# Side-chain replacements in a minibinder against a Marinobacter pyrophosphokinase

The target was 2-amino-4-hydroxy-6-hydroxymethyldihydropteridine pyrophosphokinase from Marinobacter.

Target sequence: MTEVTMWYLCGLGSNIRPEQNLPRALDLLVQKTGCLRISPVVATRPQGIDSDRGFLNALVVLQSPLAPTELKAWFNGVEESLGRDRSDPASSLKDRTIDIDILETRANGLPDGRSVQEPYFQALLADRVDPADCRTLRLGELALGQATATIYWDHRTGHEIVVDQRHGLLDDALETAFPGQ

Starting binder sequence: MIERVKVEPISEEEDVKIGIKSVRSLMKALRKEGGFTPEEIREKVISWLKRLNFKELDKIEDVINED

Co-folded model of the target and the binder:
């Protein structure tokens, strides 16, 4: 058995009940992967986007022994479990309860985000987000979204998530914060 | 600042639902890629399920055998 642990930079997005769906997706991700880091959560206002539904986006960095195709398959399962609307096929073209995309995969170190093209993700990577665009999300009673957070599952309790907001998304400390490293 | 928050563990039912949908997605992707026999696809999916530590693997594996 050969296990290669990969680093992933992922994009999370939602424009259907994002205050509910983003925290739920994050909860599922951290319980399955053990540890991740999430950027501030930003409301997007790109040119030409109609505003009848707010879009919230964030970046996630995580480590996994899964290959990109395998991890994406699990992401697809999470997306579907969070309320893929089977009765509204047209809305699935532009509206998402949750969208989880792999933006970069790297075998030998933290992602650097050079290939990311979305302006709002580029702003997050550069730590140049307008605070007025940040949004607060609730994970249980804890507020997230205004700053980068490292989040890990507490294996000892089996029912707690530990949140550490002292580090940036791609800080070197990320590699030392993951238990498997 | 370091804080703790209680959350509900992923239930067995929810884990199985995600797993079933994920298996179907992975099998579809492998079939689309091509170059794999049905048995090779099955082996890859089973290996994947074990690495992802799904609860109730037997229930999720039934989906592989349905096709």
């Amino acid at each position: 058995m050969t296990e290669v642990t990969m680093w992933y930079l992922c994009g999370l997005g939602s424009n259907i009940r994002p205050e509910q769906n983003l925290p739920r997706a994050l909860d599922l991700l951290v319980q399955k992967t053990g540890c991740l880091r999430i950027s501030p959560v930003v409301a997007t206002r790109p040119q030409g986007i109609d505003s009848d539904r707010g879009f919230l986006n964030a970046l996630v960095v995580l480590q996994s022994p899964l290959a990109p195709t395998e991890l994406k398959a699990w992401f697809n399962g999470v997306e579907e479990s969070l309320g893929r609307d089977r009765s509204d096929p047209a809305s699935s073209l532009k509206d998402r309860t949750i969208d989880i995309d792999i933006l970069e995969t790297r075998a030998n170190g933290l992602p650097d985000g050079r290939s990311v093209q979305e302006p709002y993700f580029q702003a997050l990577l550069a730590d140049r987000v307008d605070p007025a665009d940040c949004r607060t999300l609730r994970l249980g009673e804890l507020a997230l979204g205004q700053a980068t957070a490292t989040i890990y599952w507490d294996h000892r309790t089996g029912h707690e998530i530990v949140v550490d907001q002292r580090h940036g998304l791609l800080d070197d400390a990320l590699e030392t914060a993951f238990p498997g490293q | 600042m370091i804080e703790r928050v209680k959350v509900e563990p992923i239930s067995e039912e929810e884990d199985v639902k995600i797993g079933i949908k994920s298996v179907r997605s992975l099998m579809k992707a492998l079939r689309k890629e091509g170059g794999f026999t049905p048995e090779e696809i099955r082996e890859k999916v089973i290996s994947w399920l074990k690495r992802l530590n799904f609860k109730e693997l037997d229930k999720i594996e039934d989906v592989i055998n349905e096709d």

All structures and effects on binding were computed, not measured experimentally.

## 1. Alanine 29 to proline

The first variant changed alanine 29 to proline in the binder's first helix, where Ala29 had grazed target Thr69. Predicted binding was essentially unchanged, and the starting sequence remained the working design. Pro29 made no lasting contact, and nearby binder Leu26 lost its contact with Thr69, suggesting that this edge of the interface contributed little.

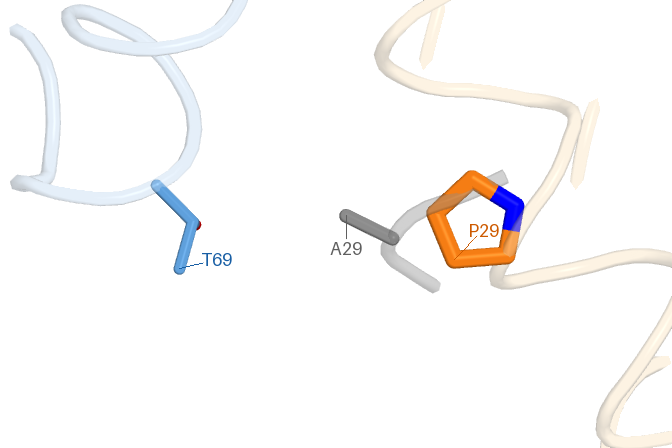
Alanine 29 to proline near target Thr69, with the old side chain gray, the new one orange and target residues blue. Each close-up shows one of several predicted models, with close polar atoms joined by dashes; the text goes by what most predictions agree on, which may be fewer bonds.

## 2. Isoleucine 10 to valine and lysine 21 to phenylalanine

Isoleucine 10 was changed to valine and lysine 21 to phenylalanine. In a binder loop, Ile10 had touched target Leu28 and Gln31, with a backbone hydrogen bond to Gln31. In the first helix, Lys21 had lain against target Glu80 and hydrogen-bonded to its backbone.

The variant was expected to bind more tightly and became the working design. Val10 preserved the loop contacts, while Phe21 covered target Gly77, Glu80 and Ser81. A flat ring may suit the surface left open by a glycine, although neither replacement was tested alone.

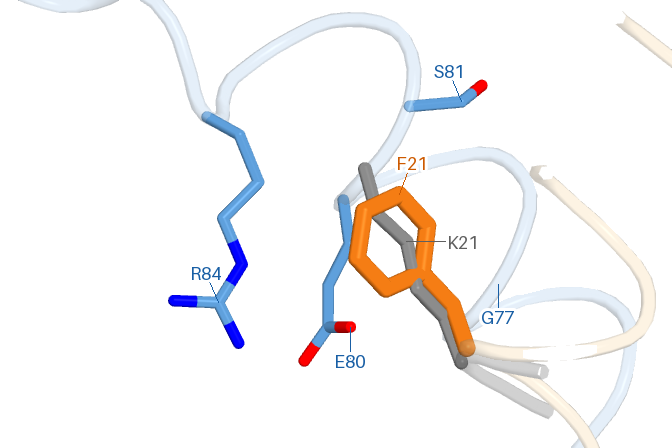
Lysine 21 to phenylalanine, with target Gly77, Glu80, Ser81 and Arg84.

## 3. Methionine 1 to asparagine

At the binder's N-terminus, methionine 1 was changed to asparagine. Met1 had shared a backbone hydrogen bond with target Gln165. According to the model, the replacement probably raised affinity, and it was carried forward. Asn1 made the same bond, so the contacts did not explain the gain.

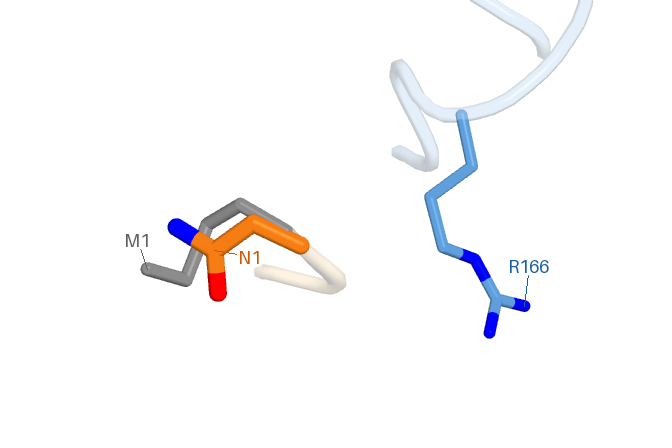
Methionine 1 to asparagine, beside target Arg166.

## 4. Valine 10 to asparagine and serine 22 to glutamine

This variant changed valine 10 to asparagine and serine 22 to glutamine. Val10 had contacted target Leu28 and Gln31. Ser22, in the first helix, had touched target Trp74 and hydrogen-bonded to the backbone of Ala73.

The predicted binding outlook was strongly negative, and both replacements were discarded. Asn10 traded the valine's contacts for a hydrogen bond to target Arg24, while Gln22 lay against Trp74 and Gly77 and bonded to the Trp74 backbone. Binder Asp15 lost its salt bridge to target Lys32. Reduced nonpolar contact at position 10, crowding at position 22, or both may have been responsible.

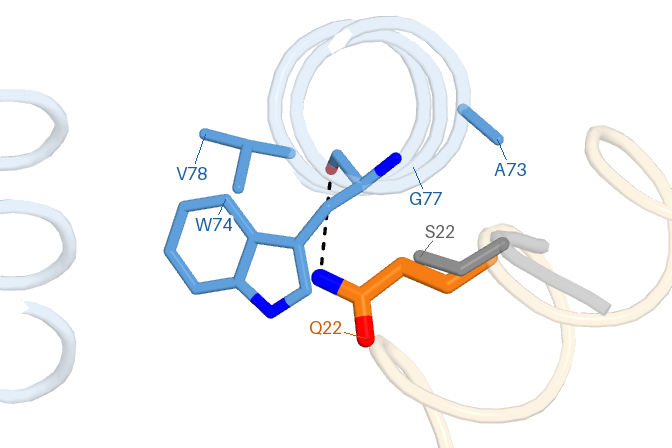
Serine 22 to glutamine, with target Ala73, Trp74, Gly77 and Val78.

## 5. Isoleucine 18 to tyrosine and tryptophan 48 to lysine

Isoleucine 18 was changed to tyrosine and tryptophan 48 to lysine. From the first helix, Ile18 had nestled among target Leu28, Trp74, Gly77 and Val78. From the second, Trp48 had touched target Glu70, Ala73 and Trp74 and bonded to the Glu70 backbone.

Computed binding fell sharply, and the working design was retained. Tyr18 reached only target Leu28 and Ser81, while Lys48 touched Leu66 and formed a salt bridge with Glu70. Both positions had lost Trp74, and the new charge pair probably could not offset the missing hydrophobic contact.

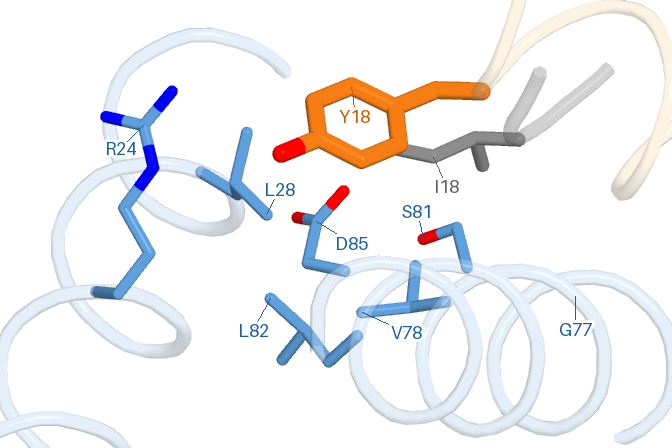
Isoleucine 18 to tyrosine, amid target Arg24, Leu28, Gly77, Val78, Ser81, Leu82 and Asp85.

## 6. Isoleucine 18 to serine and asparagine 53 to aspartate

This variant combined isoleucine 18 to serine with asparagine 53 to aspartate. Ile18 had occupied the target's hydrophobic patch around Trp74, whereas Asn53, in a loop after the second helix, had no regular partner.

Predicted binding was weaker than that of the working design, and neither replacement was kept. Ser18 only brushed target Gly77, Val78 and Ser81, and the Asp53 backbone bonded to target Lys32. The small, polar serine probably left the patch underfilled, though its effect was not isolated.

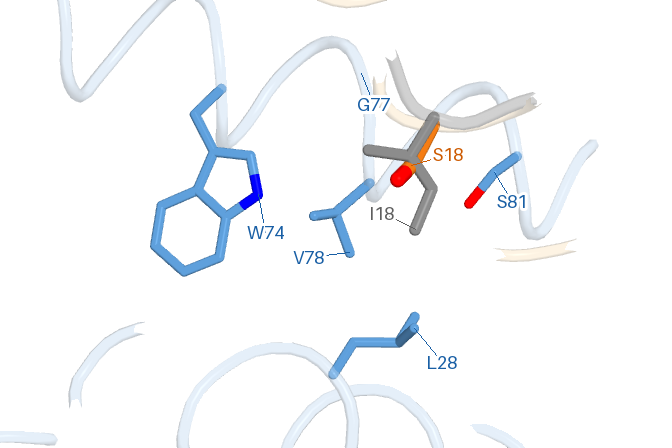
Isoleucine 18 to serine, with target Leu28, Trp74, Gly77, Val78 and Ser81.

## 7. Valine 5 to leucine and serine 22 to valine

Valine 5 was changed to leucine and serine 22 to valine. In the binder's strand, Val5 had touched target Gly140, Leu142 and Ile161 and paired with the Ile161 backbone. Ser22 had sat against target Ala73 and Trp74.

The variant was expected to bind far less tightly and was set aside. Leu5 kept the valine's contacts and added target Leu139 and Glu141. Val22 touched Ala73 and Trp74 without the serine's hydrogen bond, and binder Ile18 lost Trp74. The branched valine may have pushed the helices apart, but a cost from Leu5 could not be excluded.

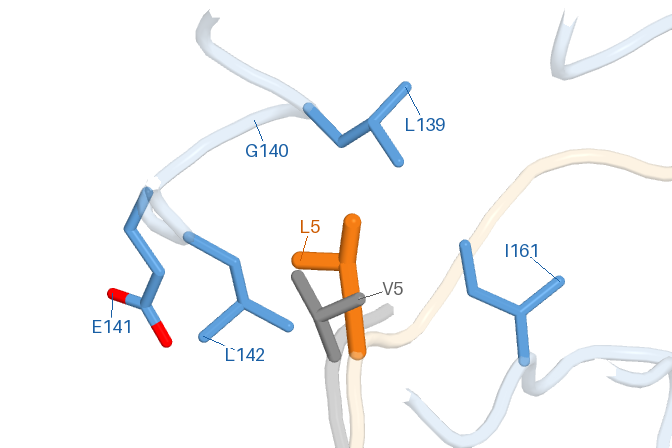
Valine 5 to leucine, with target Leu139, Gly140, Glu141, Leu142 and Ile161.

## 8. Tryptophan 48 to phenylalanine

In the second helix, tryptophan 48 was changed to phenylalanine. Trp48 had contacted target Glu70, Ala73 and Trp74, with a hydrogen bond to the Glu70 backbone. The model indicated a probable gain in affinity, and this variant became the working design. Phe48 gave up that bond and Ala73 but kept Glu70 and Trp74 and reached target Leu66. The smaller, wholly nonpolar ring apparently fitted this site better.

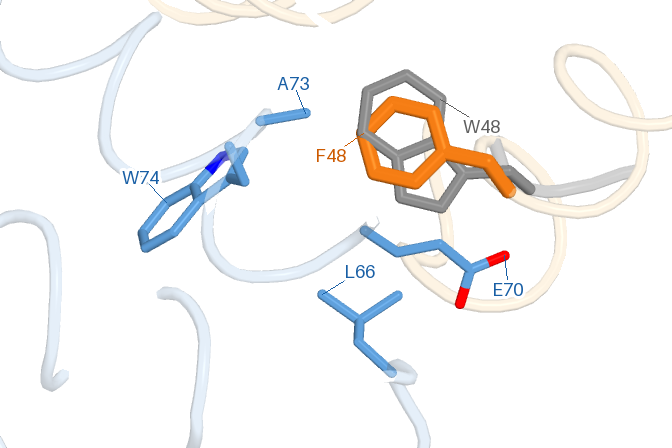
Tryptophan 48 to phenylalanine, with target Leu66, Glu70, Ala73 and Trp74.

## 9. Glutamate 8 to arginine

Glutamate 8 was changed to arginine in the loop after the strand, where its backbone had bonded to target Gln31. The predicted outlook was neutral, and the replacement was not kept. Arg8 preserved that bond and added a backbone bond to target Arg24, but brought like charges together. These effects may have cancelled, or the side chain may have mattered little.

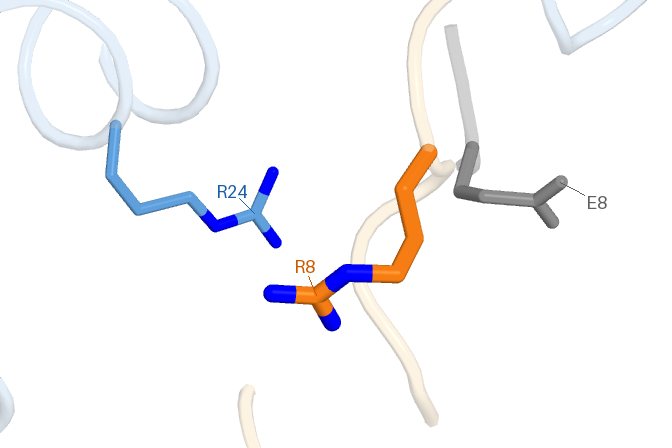
Glutamate 8 to arginine, near target Arg24.

## 10. Valine 10 to threonine

Valine 10, which had rested against target Leu28 and Gln31, was changed to threonine. Computed binding stayed level, and valine was retained. Thr10 kept the Leu28 contact and the backbone bond to Gln31 and added a side-chain bond to Gln31, while binder Asp15 lost its salt bridge. Threonine's valine-like shape probably accounted for the tolerance.

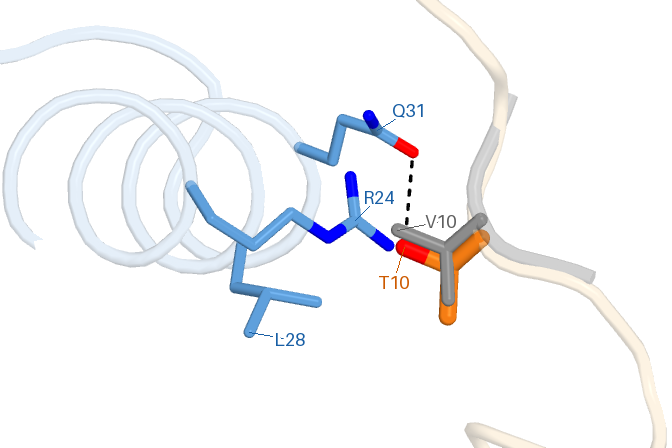
Valine 10 to threonine, with target Arg24, Leu28 and Gln31.

## 11. Glutamate 14 to alanine

Early in the first helix, glutamate 14 was changed to alanine. Glu14 had formed a salt bridge with target Arg24. Predicted binding was about the same, and the working design stood. Ala14 had no consistent target contact, implying that the bridge added little, as is common for solvent-exposed charge pairs.

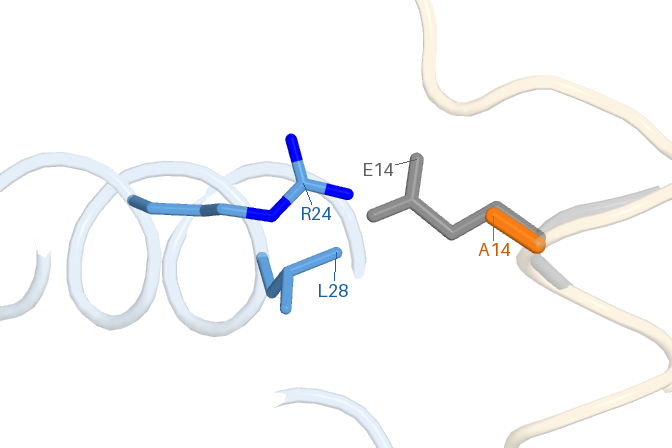
Glutamate 14 to alanine, with target Arg24 and Leu28.

## 12. Glutamate 3 to isoleucine and serine 22 to valine

This variant changed glutamate 3 to isoleucine and serine 22 to valine. In the strand, Glu3 had touched target Leu142 and paired with the Val163 backbone. Ser22 had lain against target Trp74.

The variant was expected to bind much more weakly and was dropped. Ile3 reproduced the glutamate's contacts. Val22 touched target Ala73 and Trp74, but binder Ile18 lost Trp74 and Val78, and Phe48 also lost Trp74. This recurring disruption pointed to crowding by Val22, without proving it.

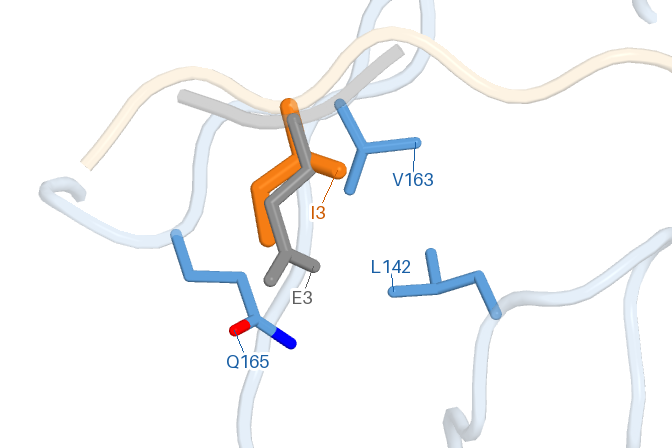
Glutamate 3 to isoleucine, with target Leu142, Val163 and Gln165.

## 13. Valine 7 to isoleucine

Just beyond the strand, valine 7 was changed to isoleucine. Val7 had touched target Trp153 and Ile161 and paired with the His159 backbone. According to the model, affinity probably did not change, and valine was kept. Ile7 maintained these contacts and reached target Asp27, a charged partner unlikely to reward extra nonpolar surface.

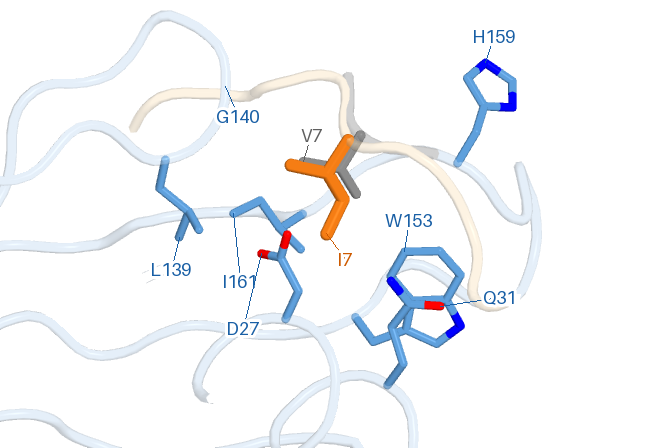
Valine 7 to isoleucine, amid target Asp27, Gln31, Leu139, Gly140, Trp153, His159 and Ile161.

## 14. Glutamate 14 to aspartate and serine 22 to aspartate

Glutamate 14 was changed to aspartate, as was serine 22. Glu14 had paired with target Arg24, and Ser22 had touched target Trp74.

The predicted outlook was markedly negative, and both replacements were rejected. Asp14 lost the salt bridge, Asp22 lay against Trp74, and binder Ile18 again lost Trp74 and Val78. Because Ala14 had been tolerated, the likelier cause was the larger, charged side chain at position 22.

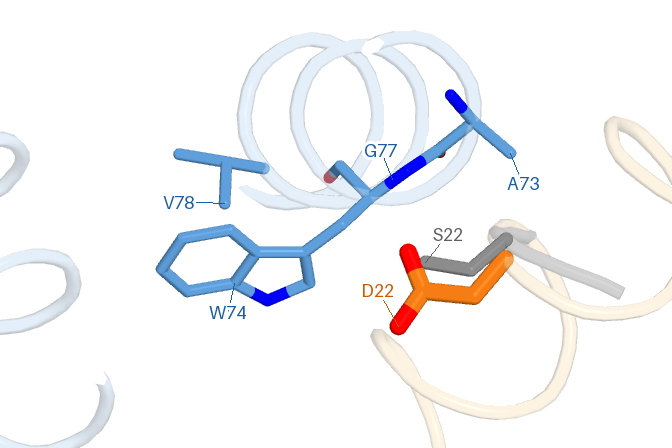
Serine 22 to aspartate, with target Ala73, Trp74, Gly77 and Val78.

## 15. Phenylalanine 21 to tyrosine

Phenylalanine 21, which had covered target Gly77, Glu80 and Ser81, was changed to tyrosine. Computed binding held roughly steady, and phenylalanine was retained. Tyr21 kept those contacts and hydrogen-bonded to target Arg84. The shared ring probably supplied most of the interaction, with the hydroxyl adding little.

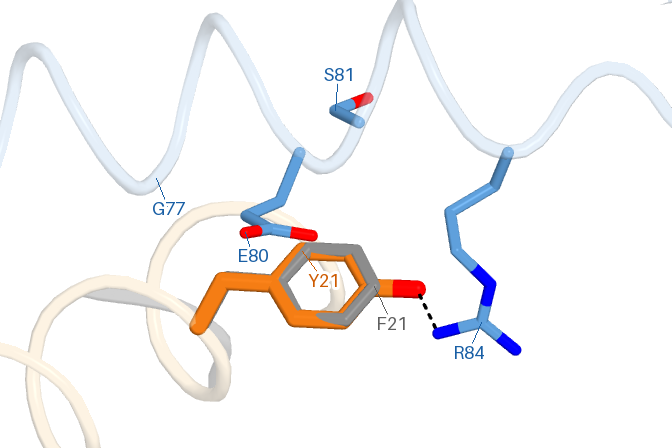
Phenylalanine 21 to tyrosine, with target Gly77, Glu80, Ser81 and Arg84.

## The resulting design and the target's preferences

The best design was variant 8, carrying methionine 1 to asparagine, isoleucine 10 to valine, lysine 21 to phenylalanine and tryptophan 48 to phenylalanine. It was predicted to bind far better than the starting design, through a confidently modelled interface.

Final binder sequence: NIERVKVEPVSEEEDVKIGIFSVRSLMKALRKEGGFTPEEIREKVISFLKRLNFKELDKIEDVINED

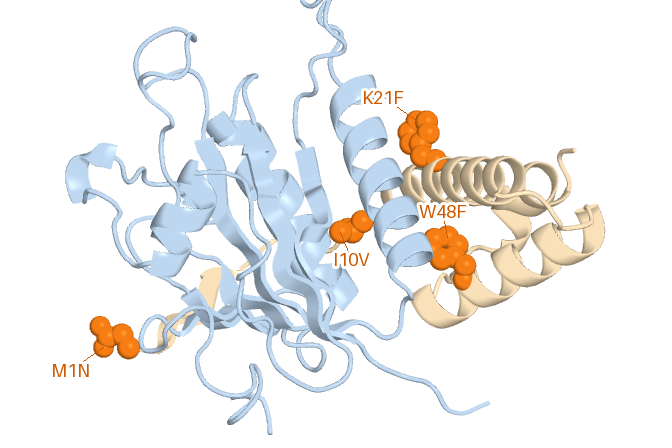
The final complex, with the target pale blue, the binder pale orange and side chains differing from the start shown as orange spheres.

The predictions favored a close hydrophobic fit around target Trp74. Binder Ile18 supplied a branched aliphatic side chain against target Leu28, Trp74, Gly77 and Val78, the small Ser22 sat beside it, and Phe48 bridged target Leu66 and Trp74. At binder position 21, either phenylalanine or tyrosine suited the surface at target Gly77, Glu80 and Ser81.

The binder's N-terminal segment paired through its backbone with target His159, Ile161 and Val163, presenting nonpolar side chains at positions 5 and 7. Valine or threonine at binder position 10 suited target Leu28 and Gln31. Asparagine was favored over methionine at position 1 for no evident reason, while positions 8, 14 and 29 tolerated change.

The predictions argued against enlarging binder Ser22, placing tyrosine or serine at position 18, or putting lysine at position 48, although all of this evidence came from paired replacements. Added peripheral hydrogen bonds brought no predicted gain, and new polar contacts did not rescue variants that disturbed the fit around target Trp74.